# Mutating a minibinder against a Vibrio porin

The target is a porin from Vibrio.

Target sequence: MKNKILPILAGIVLTASCAQASEWESFINSDDVYIKFGGWSKHVTESFDKYEYNESHNGIGLEWTFFKSENKKHNLSLGYFHMKDSFDMDNKQGGIIYTYKPDTGYYILDNINYNLALMVMERGWIHRSKPYYNNYYFTTEVDPVALPYLTYNITDYLNVDIMYIPQFDEAMPKSTFFIRGGFKLNKINDWL

Starting binder, the first parent sequence: GDKPDEELTPEEVLAQHRRRRAARHRRAAELIEKIAASLDNGKEFAKNLHLYIIATLQWYHDAF

Predicted complex (target, then binder):
Amino acid sequence: MKNKILPILAGIVLTASCAQASEWESFINSDDVYIKFGGWSKHVTESFDKYEYNESHNGIGLEWTFFKSENKKHNLSLGYFHMKDSFDMDNKQGGIIYTYKPDTGYYILDNINYNLALMVMERGWIHRSKPYYNNYYFTTEVDPVALPYLTYNITDYLNVDIMYIPQFDEAMPKSTFFIRGGFKLNKINDWL
Amino acid sequence: GDKPDEELTPEEVLAQHRRRRAARHRRAAELIEKIAASLDNGKEFAKNLHLYIIATLQWYHDAF
């Protein structure tokens, strides 16, 4: 298996390169690609560590839906997002997103989508020693994470992702509310 | 051994972090294996997925 990883990756890249022109145009014109942008958070409870978290994340990303179920209730997507994290360090996350789209007949409920993103995430990690509370030390970590969140579809081409992370125990610094925007790629092409 | 945080040097803090990171990675791998082994049992699948969500989100909550 391991001896064959590099040739397999090379084969994928070469195959993708040879087939790209018409598939690239189909991709950018499809109804299945969103640009994700921004990222704004609020840390609701005060942490005793007194660190002032960055709450303006200035992110950019892409989300591509590659599977839709026949009843249209279930989507699978690939997602990537790059932002500044709460420590103003690079955060990069990529993975697969499952989306459930309810069909209740009620307009507002049917514009709330339920997502579970299974991601690999790079982020900054703060370390401190208590007699030296002013002595913060940072590392970059890469770990798996599962992110449950909601999406509200404002229009057919504009949405908002909403994530709430409660303080699960007193060892956690804060409950956090996070939002970001999404804009359908092909809507930009319609305007050109 | 883990000391209380207020007694740790910066090097001891980093060593503790590395141990905790290794434990996190082992726990994530165990939960992924349990998820994969429970694909034919909806109750167990949902339980294992829930545990994975809570565990990993607890580790990464303050990235946001």

Nothing here is measured: all structures and effects on binding are computed predictions.

## Y52→F and T56→I

Binder Y52 touches target A146, while binder T56 lies against target P144 and V145 and hydrogen-bonds to the A146 backbone. Would these mutations be a step backward?

Yes, predicted binding worsens sharply, with no reliable placement. Both remove a hydroxyl, and losing threonine's may leave the target backbone without a partner.

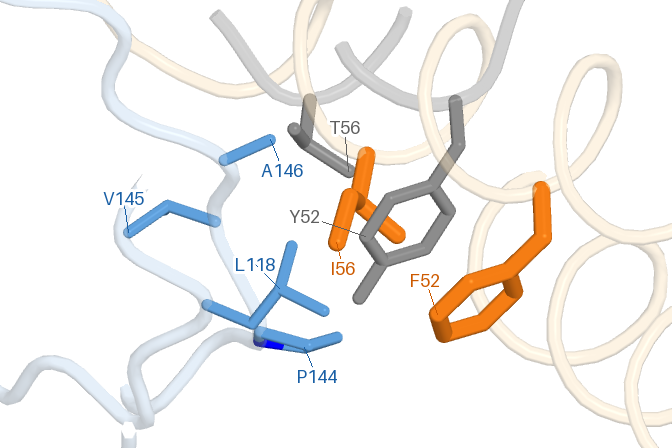
Y52→F and T56→I near target P144 and A146, with old side chains gray, new ones orange and target residues blue. In every panel, a dashed line is a polar contact in that particular model; a bond that most other predictions lack is treated as absent in the text.

## L49→A and Y60→N

Binder L49 touches target L116. Binder Y60 meets target R123, W125 and V145 and hydrogen-bonds to D143. Would you expect shrinking both to loosen the hold?

Yes, the predicted hold is far looser, and the binder's position is uncertain. Lost nonpolar surface at either site could be responsible.

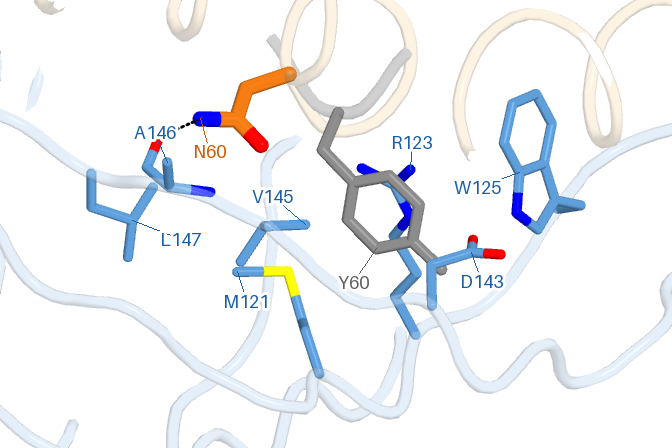
Y60→N near target R123, W125 and D143.

## Y52→T and A63→S

Binder Y52 rests on target A146, while binder A63 touches target R123 and pairs backbones with S86. Could these mutations tighten the hold?

No, the modelled hold is much looser, with no dependable fit. Threonine may fall short of the target, or serine may crowd alanine's niche.

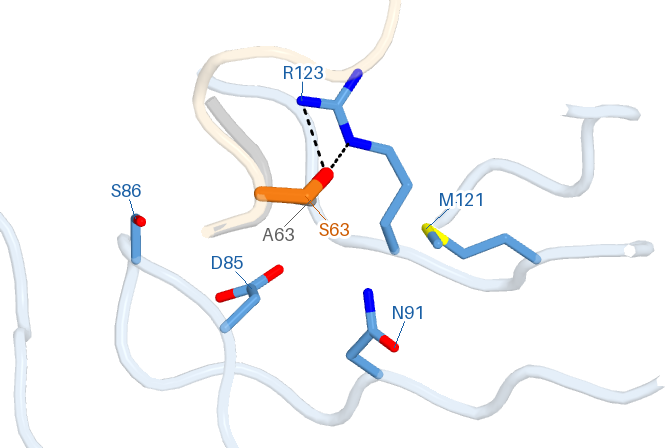
A63→S near target S86 and R123.

## H25→R and Y60→L

Binder H25 and Y60 both hydrogen-bond to target D143. Would replacing them set the binder back?

Yes, predicted binding falls steeply, and no convincing complex emerges. Disturbing two partners of one carboxylate plausibly costs more than arginine's charge repays.

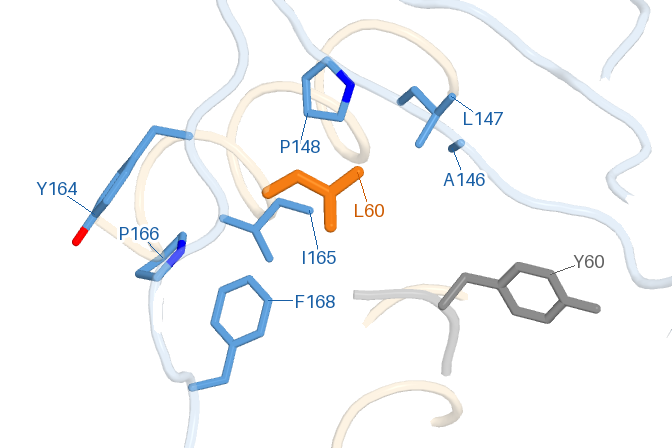
Y60→L, overlaid on the parent's pose, near target L147 and I165.

## L8→R and A63→H

The backbones of binder L8 and A63 hydrogen-bond to target S129 and S86, respectively. Would you expect these mutations to loosen the hold?

Yes, it is predicted to loosen greatly, leaving the docking unresolved. Any of these residues can offer backbone bonds, but histidine's bulk may push the loop out of reach.

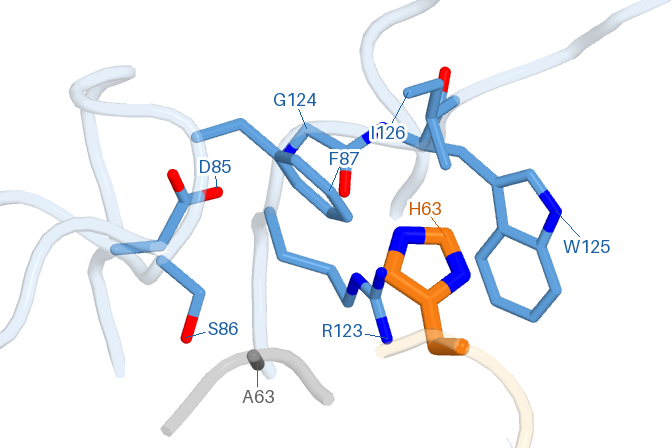
A63→H, overlaid on the parent's pose, near target S86 and R123.

## V13→I and L49→E

Binder V13 touches target H127 and S129, and binder L49 meets target L116. Could this variant grip more tightly?

No, its computed grip is far weaker and its placement unreliable. A charge facing the target's leucine seems the likelier problem, though neither mutation is isolated.

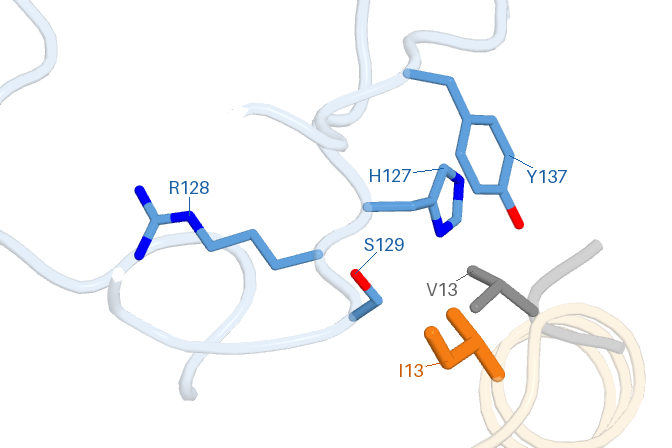
V13→I near target H127 and S129.

## V13→L and F64→L

Binder V13 adjoins target H127 and S129, while binder F64 nestles among target M83, M121, L147, M163, I165 and F178. Would two leucines be a step backward?

Yes, predicted binding worsens. Binder L13 adds target R128 and Y137, but binder L64 keeps only I165 and F178 of the target's hydrophobic cluster, probably underfilling it.

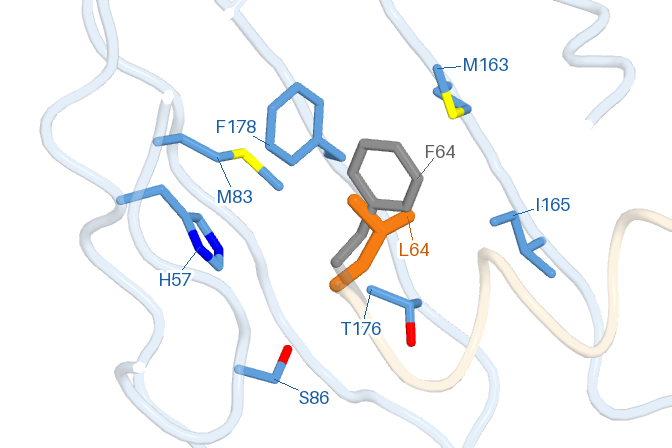
F64→L near target M83, I165 and F178.

## Y60→K and A63→Q

Binder Y60 and A63 both lean on target R123. Would you expect lysine and glutamine to loosen the hold?

Yes, the modelled hold loosens drastically, with no trustworthy arrangement. Lysine may repel the arginine, and glutamine may lack room.

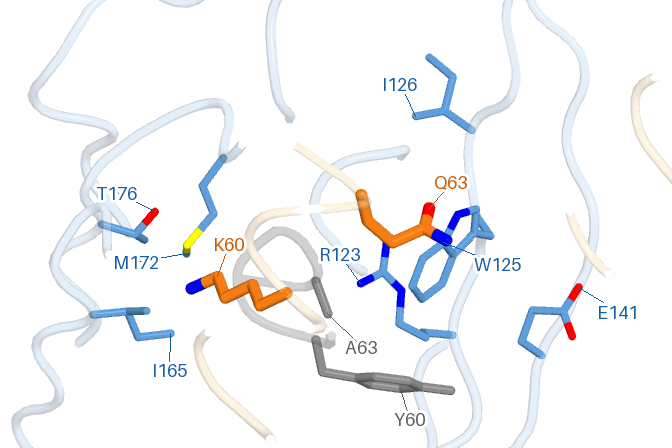
Y60→K and A63→Q, overlaid on the parent's pose, near target R123 and W125.

## I54→V and A63→N

Binder I54 touches target F168, and binder A63 sits by target S86 and R123. Could these modest mutations tighten the hold?

No, the predicted hold is far looser and the geometry uncertain. Every variant enlarging alanine has suffered, suggesting crowding, although valine may also sacrifice contact.

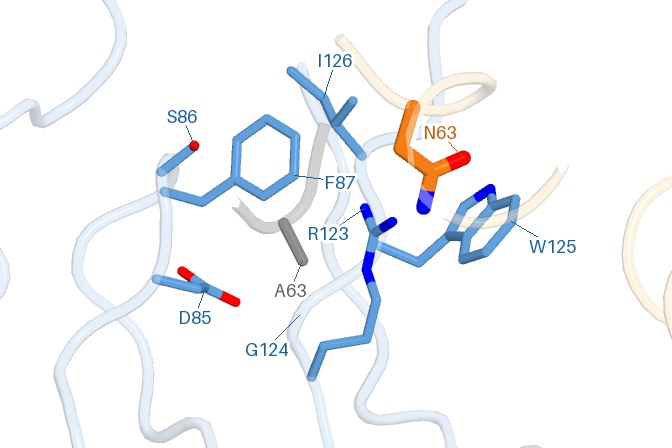
A63→N, overlaid on the parent's pose, near target S86 and R123.

## L14→N and Y60→E

Binder L14 only grazes target Y137 and T139. Binder Y60 contacts target R123, W125, D143 and V145. Would these polar replacements be a step backward?

No, they are a large predicted step forward, and this variant becomes the parent sequence. Binder N14 hydrogen-bonds to target Y137, while binder E60 forms a salt bridge with target R123 and still touches V145. Binder H61 also gains hydrogen bonds to target H43 and P166. Better polar pairing probably helps, but the credit cannot be divided.

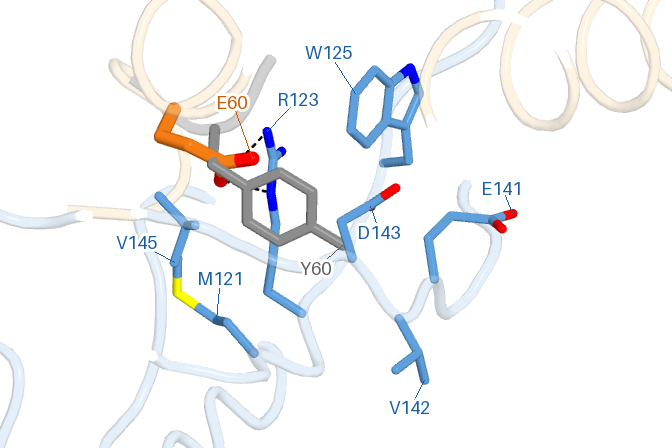
Y60→E near target R123 and V145.

## L8→T and T56→Y

Binder L8 now brushes target S129 and K130, and binder T56 still bonds to the backbone of target A146. Would you expect these mutations to loosen the hold?

Yes, the computed hold is much weaker. The binder docks differently, with T8 pairing backbones with target Y136 and Y56 meeting target N58, I60 and H82. Tyrosine is probably too large for threonine's place.

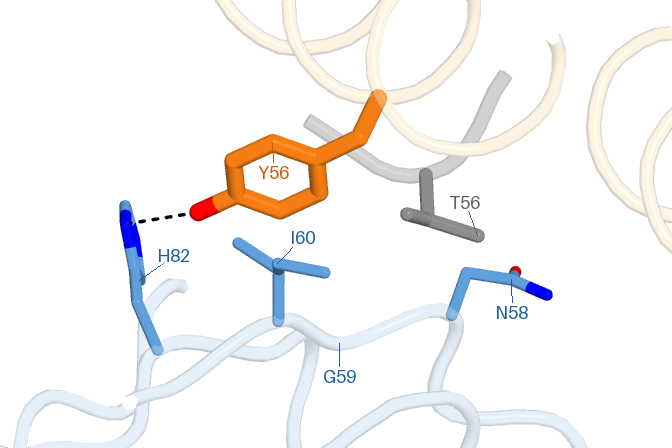
T56→Y near target N58, I60 and H82, with the parent overlaid on the new pose.

## P10→N, H25→L and A63→H

Binder P10 skims target Y137, binder H25 hydrogen-bonds to target V142 and D143, and binder A63 contacts target N91 and R123. Could this trio tighten the hold?

No, predicted binding is far poorer, without a credible placement. Leucine's side chain cannot hydrogen-bond, and histidine may again crowd the loop.

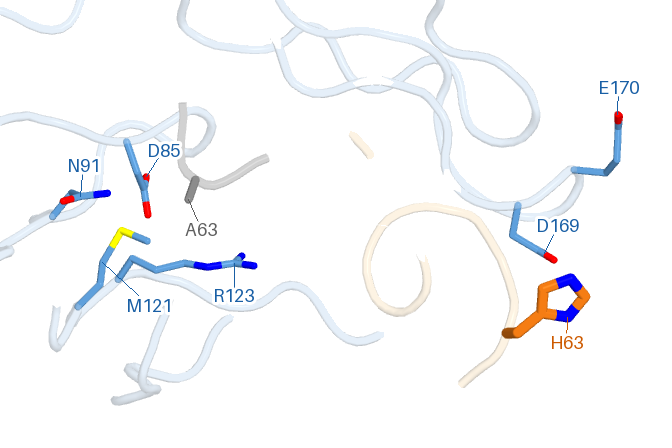
A63→H, overlaid on the parent's pose, near target N91 and R123.

## E6→L, V13→I and A63→L

Binder E6 grazes target K130, binder V13 now touches target Y137, and binder A63 adjoins target N91 and R123. Would more hydrophobic residues be a setback?

Yes, a large one for modelled binding. The binder shifts: its L6 meets target Y137, its I13 meets target Y51, Y136 and F138, and its L63 finds no lasting partner. Bulk may have dislodged the tail.

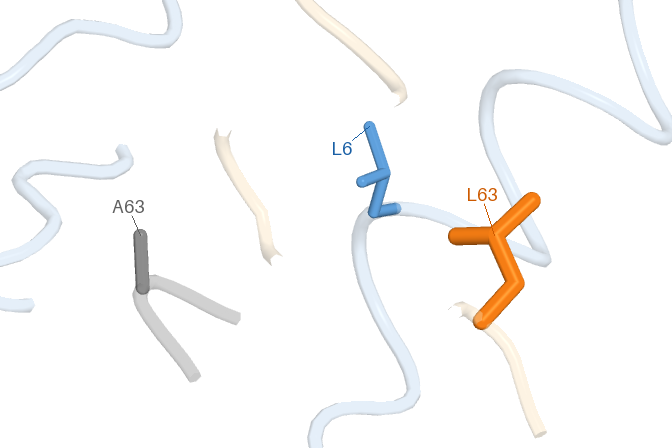
A63→L with target L6, the parent overlaid on the new pose.

## R24→F and E60→H

Binder R24 touches target W125 and forms a salt bridge with D143, as binder E60 does with target R123. Would you expect removing both bridges to loosen the hold?

No, the predicted hold tightens, and both mutations enter the parent sequence. Binder F24 covers target D143 and P144. Binder H60 fits against target M121, D143 and V145 and hydrogen-bonds to the P144 backbone, while binder R21 gains a bond to the backbone of target V142. A closer fit along this strand may outweigh the lost charge pairs.

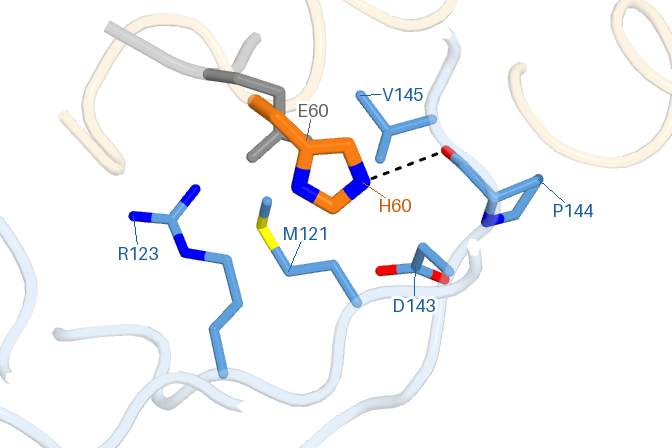
E60→H near target M121, P144 and V145.

## E6→S, T9→W and V13→A

Binder E6 and T9 scarcely reach target K130 and S129, respectively, and binder V13 touches target H127. Could these mutations tighten the hold?

Yes, the modelled hold is tighter, making this the parent sequence. Binder S6 meets target Y133, binder W9 lies against target K130 and P131, and binder A13 retains target H127, which binder D5 and N14 now also contact. Tryptophan's broad face plausibly suits the target loop, while alanine may allow a closer approach.

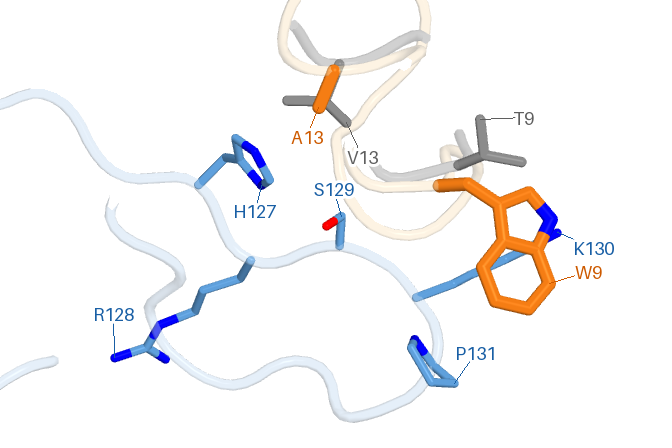
V13→A and T9→W near target H127, K130 and P131.

## W9→L, H25→F and T56→L

Binder W9 covers target K130 and P131, while binder H25 and T56 hydrogen-bond to target D143 and A146, respectively. Would this variant be a step backward?

Yes, predicted binding deteriorates badly, and no reliable complex forms. Losing both side-chain hydrogen bonds is a likely cause, consistent with earlier variants.

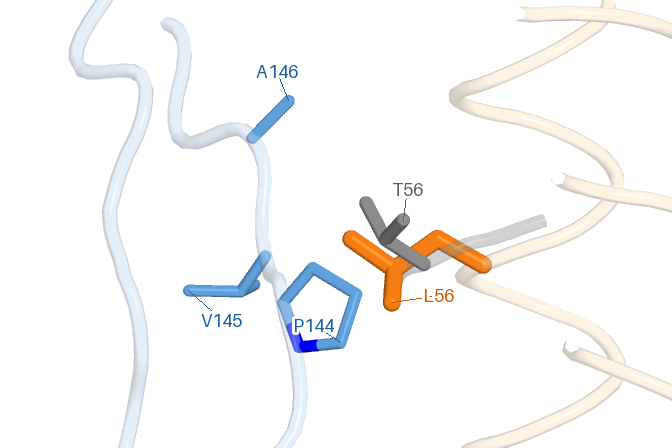
T56→L, overlaid on the parent's pose, near target P144, V145 and A146.

## H60→Y and D62→E

Binder H60 bonds to the backbone of target P144. Binder D62 contacts target S86 and F87 and forms a salt bridge with R123. Would you expect longer side chains to loosen the hold?

Yes, the predicted hold loosens greatly. Binder Y60 bonds instead to the backbones of target M121 and D143, and binder E62 pairs with target R128 and Y53. Binder D5 and S6 lose contacts, but the interface remains extensive, so contacts alone do not explain so large a drop.

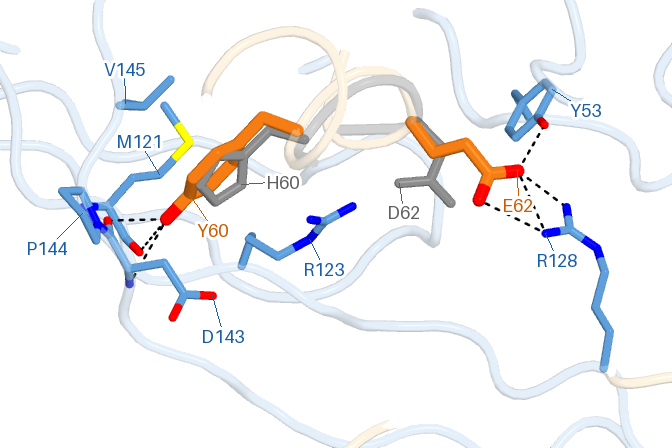
H60→Y and D62→E near target Y53, R123, R128 and P144.

## What this target wants

The best design carries E6→S, T9→W, V13→A, L14→N, R24→F and Y60→H. It is predicted to bind far better than the start, with a confidently modelled interface.

Final sequence: GDKPDSELWPEEANAQHRRRRAAFHRRAAELIEKIAASLDNGKEFAKNLHLYIIATLQWHHDAF

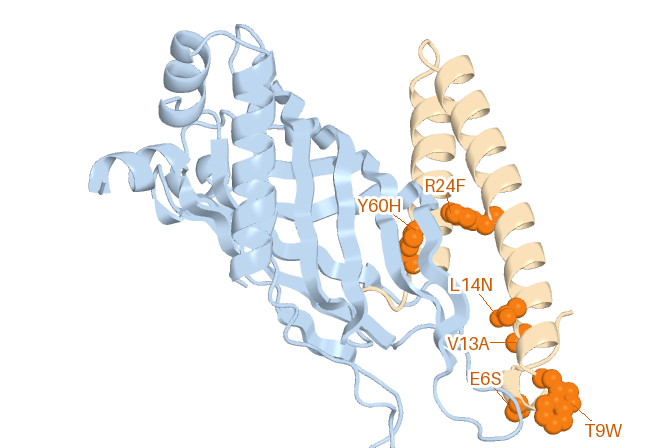
The final complex, with the target pale blue, the binder pale orange and mutated side chains as orange spheres.

The predictions favor hydrogen bonding along the target's E141–A146 strand, supplied by binder H17, R21, H25, T56 and H60, with F24 alongside. At binder position 60, glutamate and then histidine appear in improved variants, always with a second mutation.

They also favor nonpolar binder residues at 49, 53, 54 and 57, facing target L116, P148 and F168. The binder's tail does best with aspartate at 62 for target R123, a small alanine at 63, and phenylalanine at 64 to fill the hydrophobic cluster. Near target H127–Y133, the favored binder combination is S6, W9, A13 and N14.

The predictions argue against enlarging binder A63, shrinking F64, replacing H25 or T56, and shortening or charging L49. Each warning is an inference from variants carrying more than one mutation.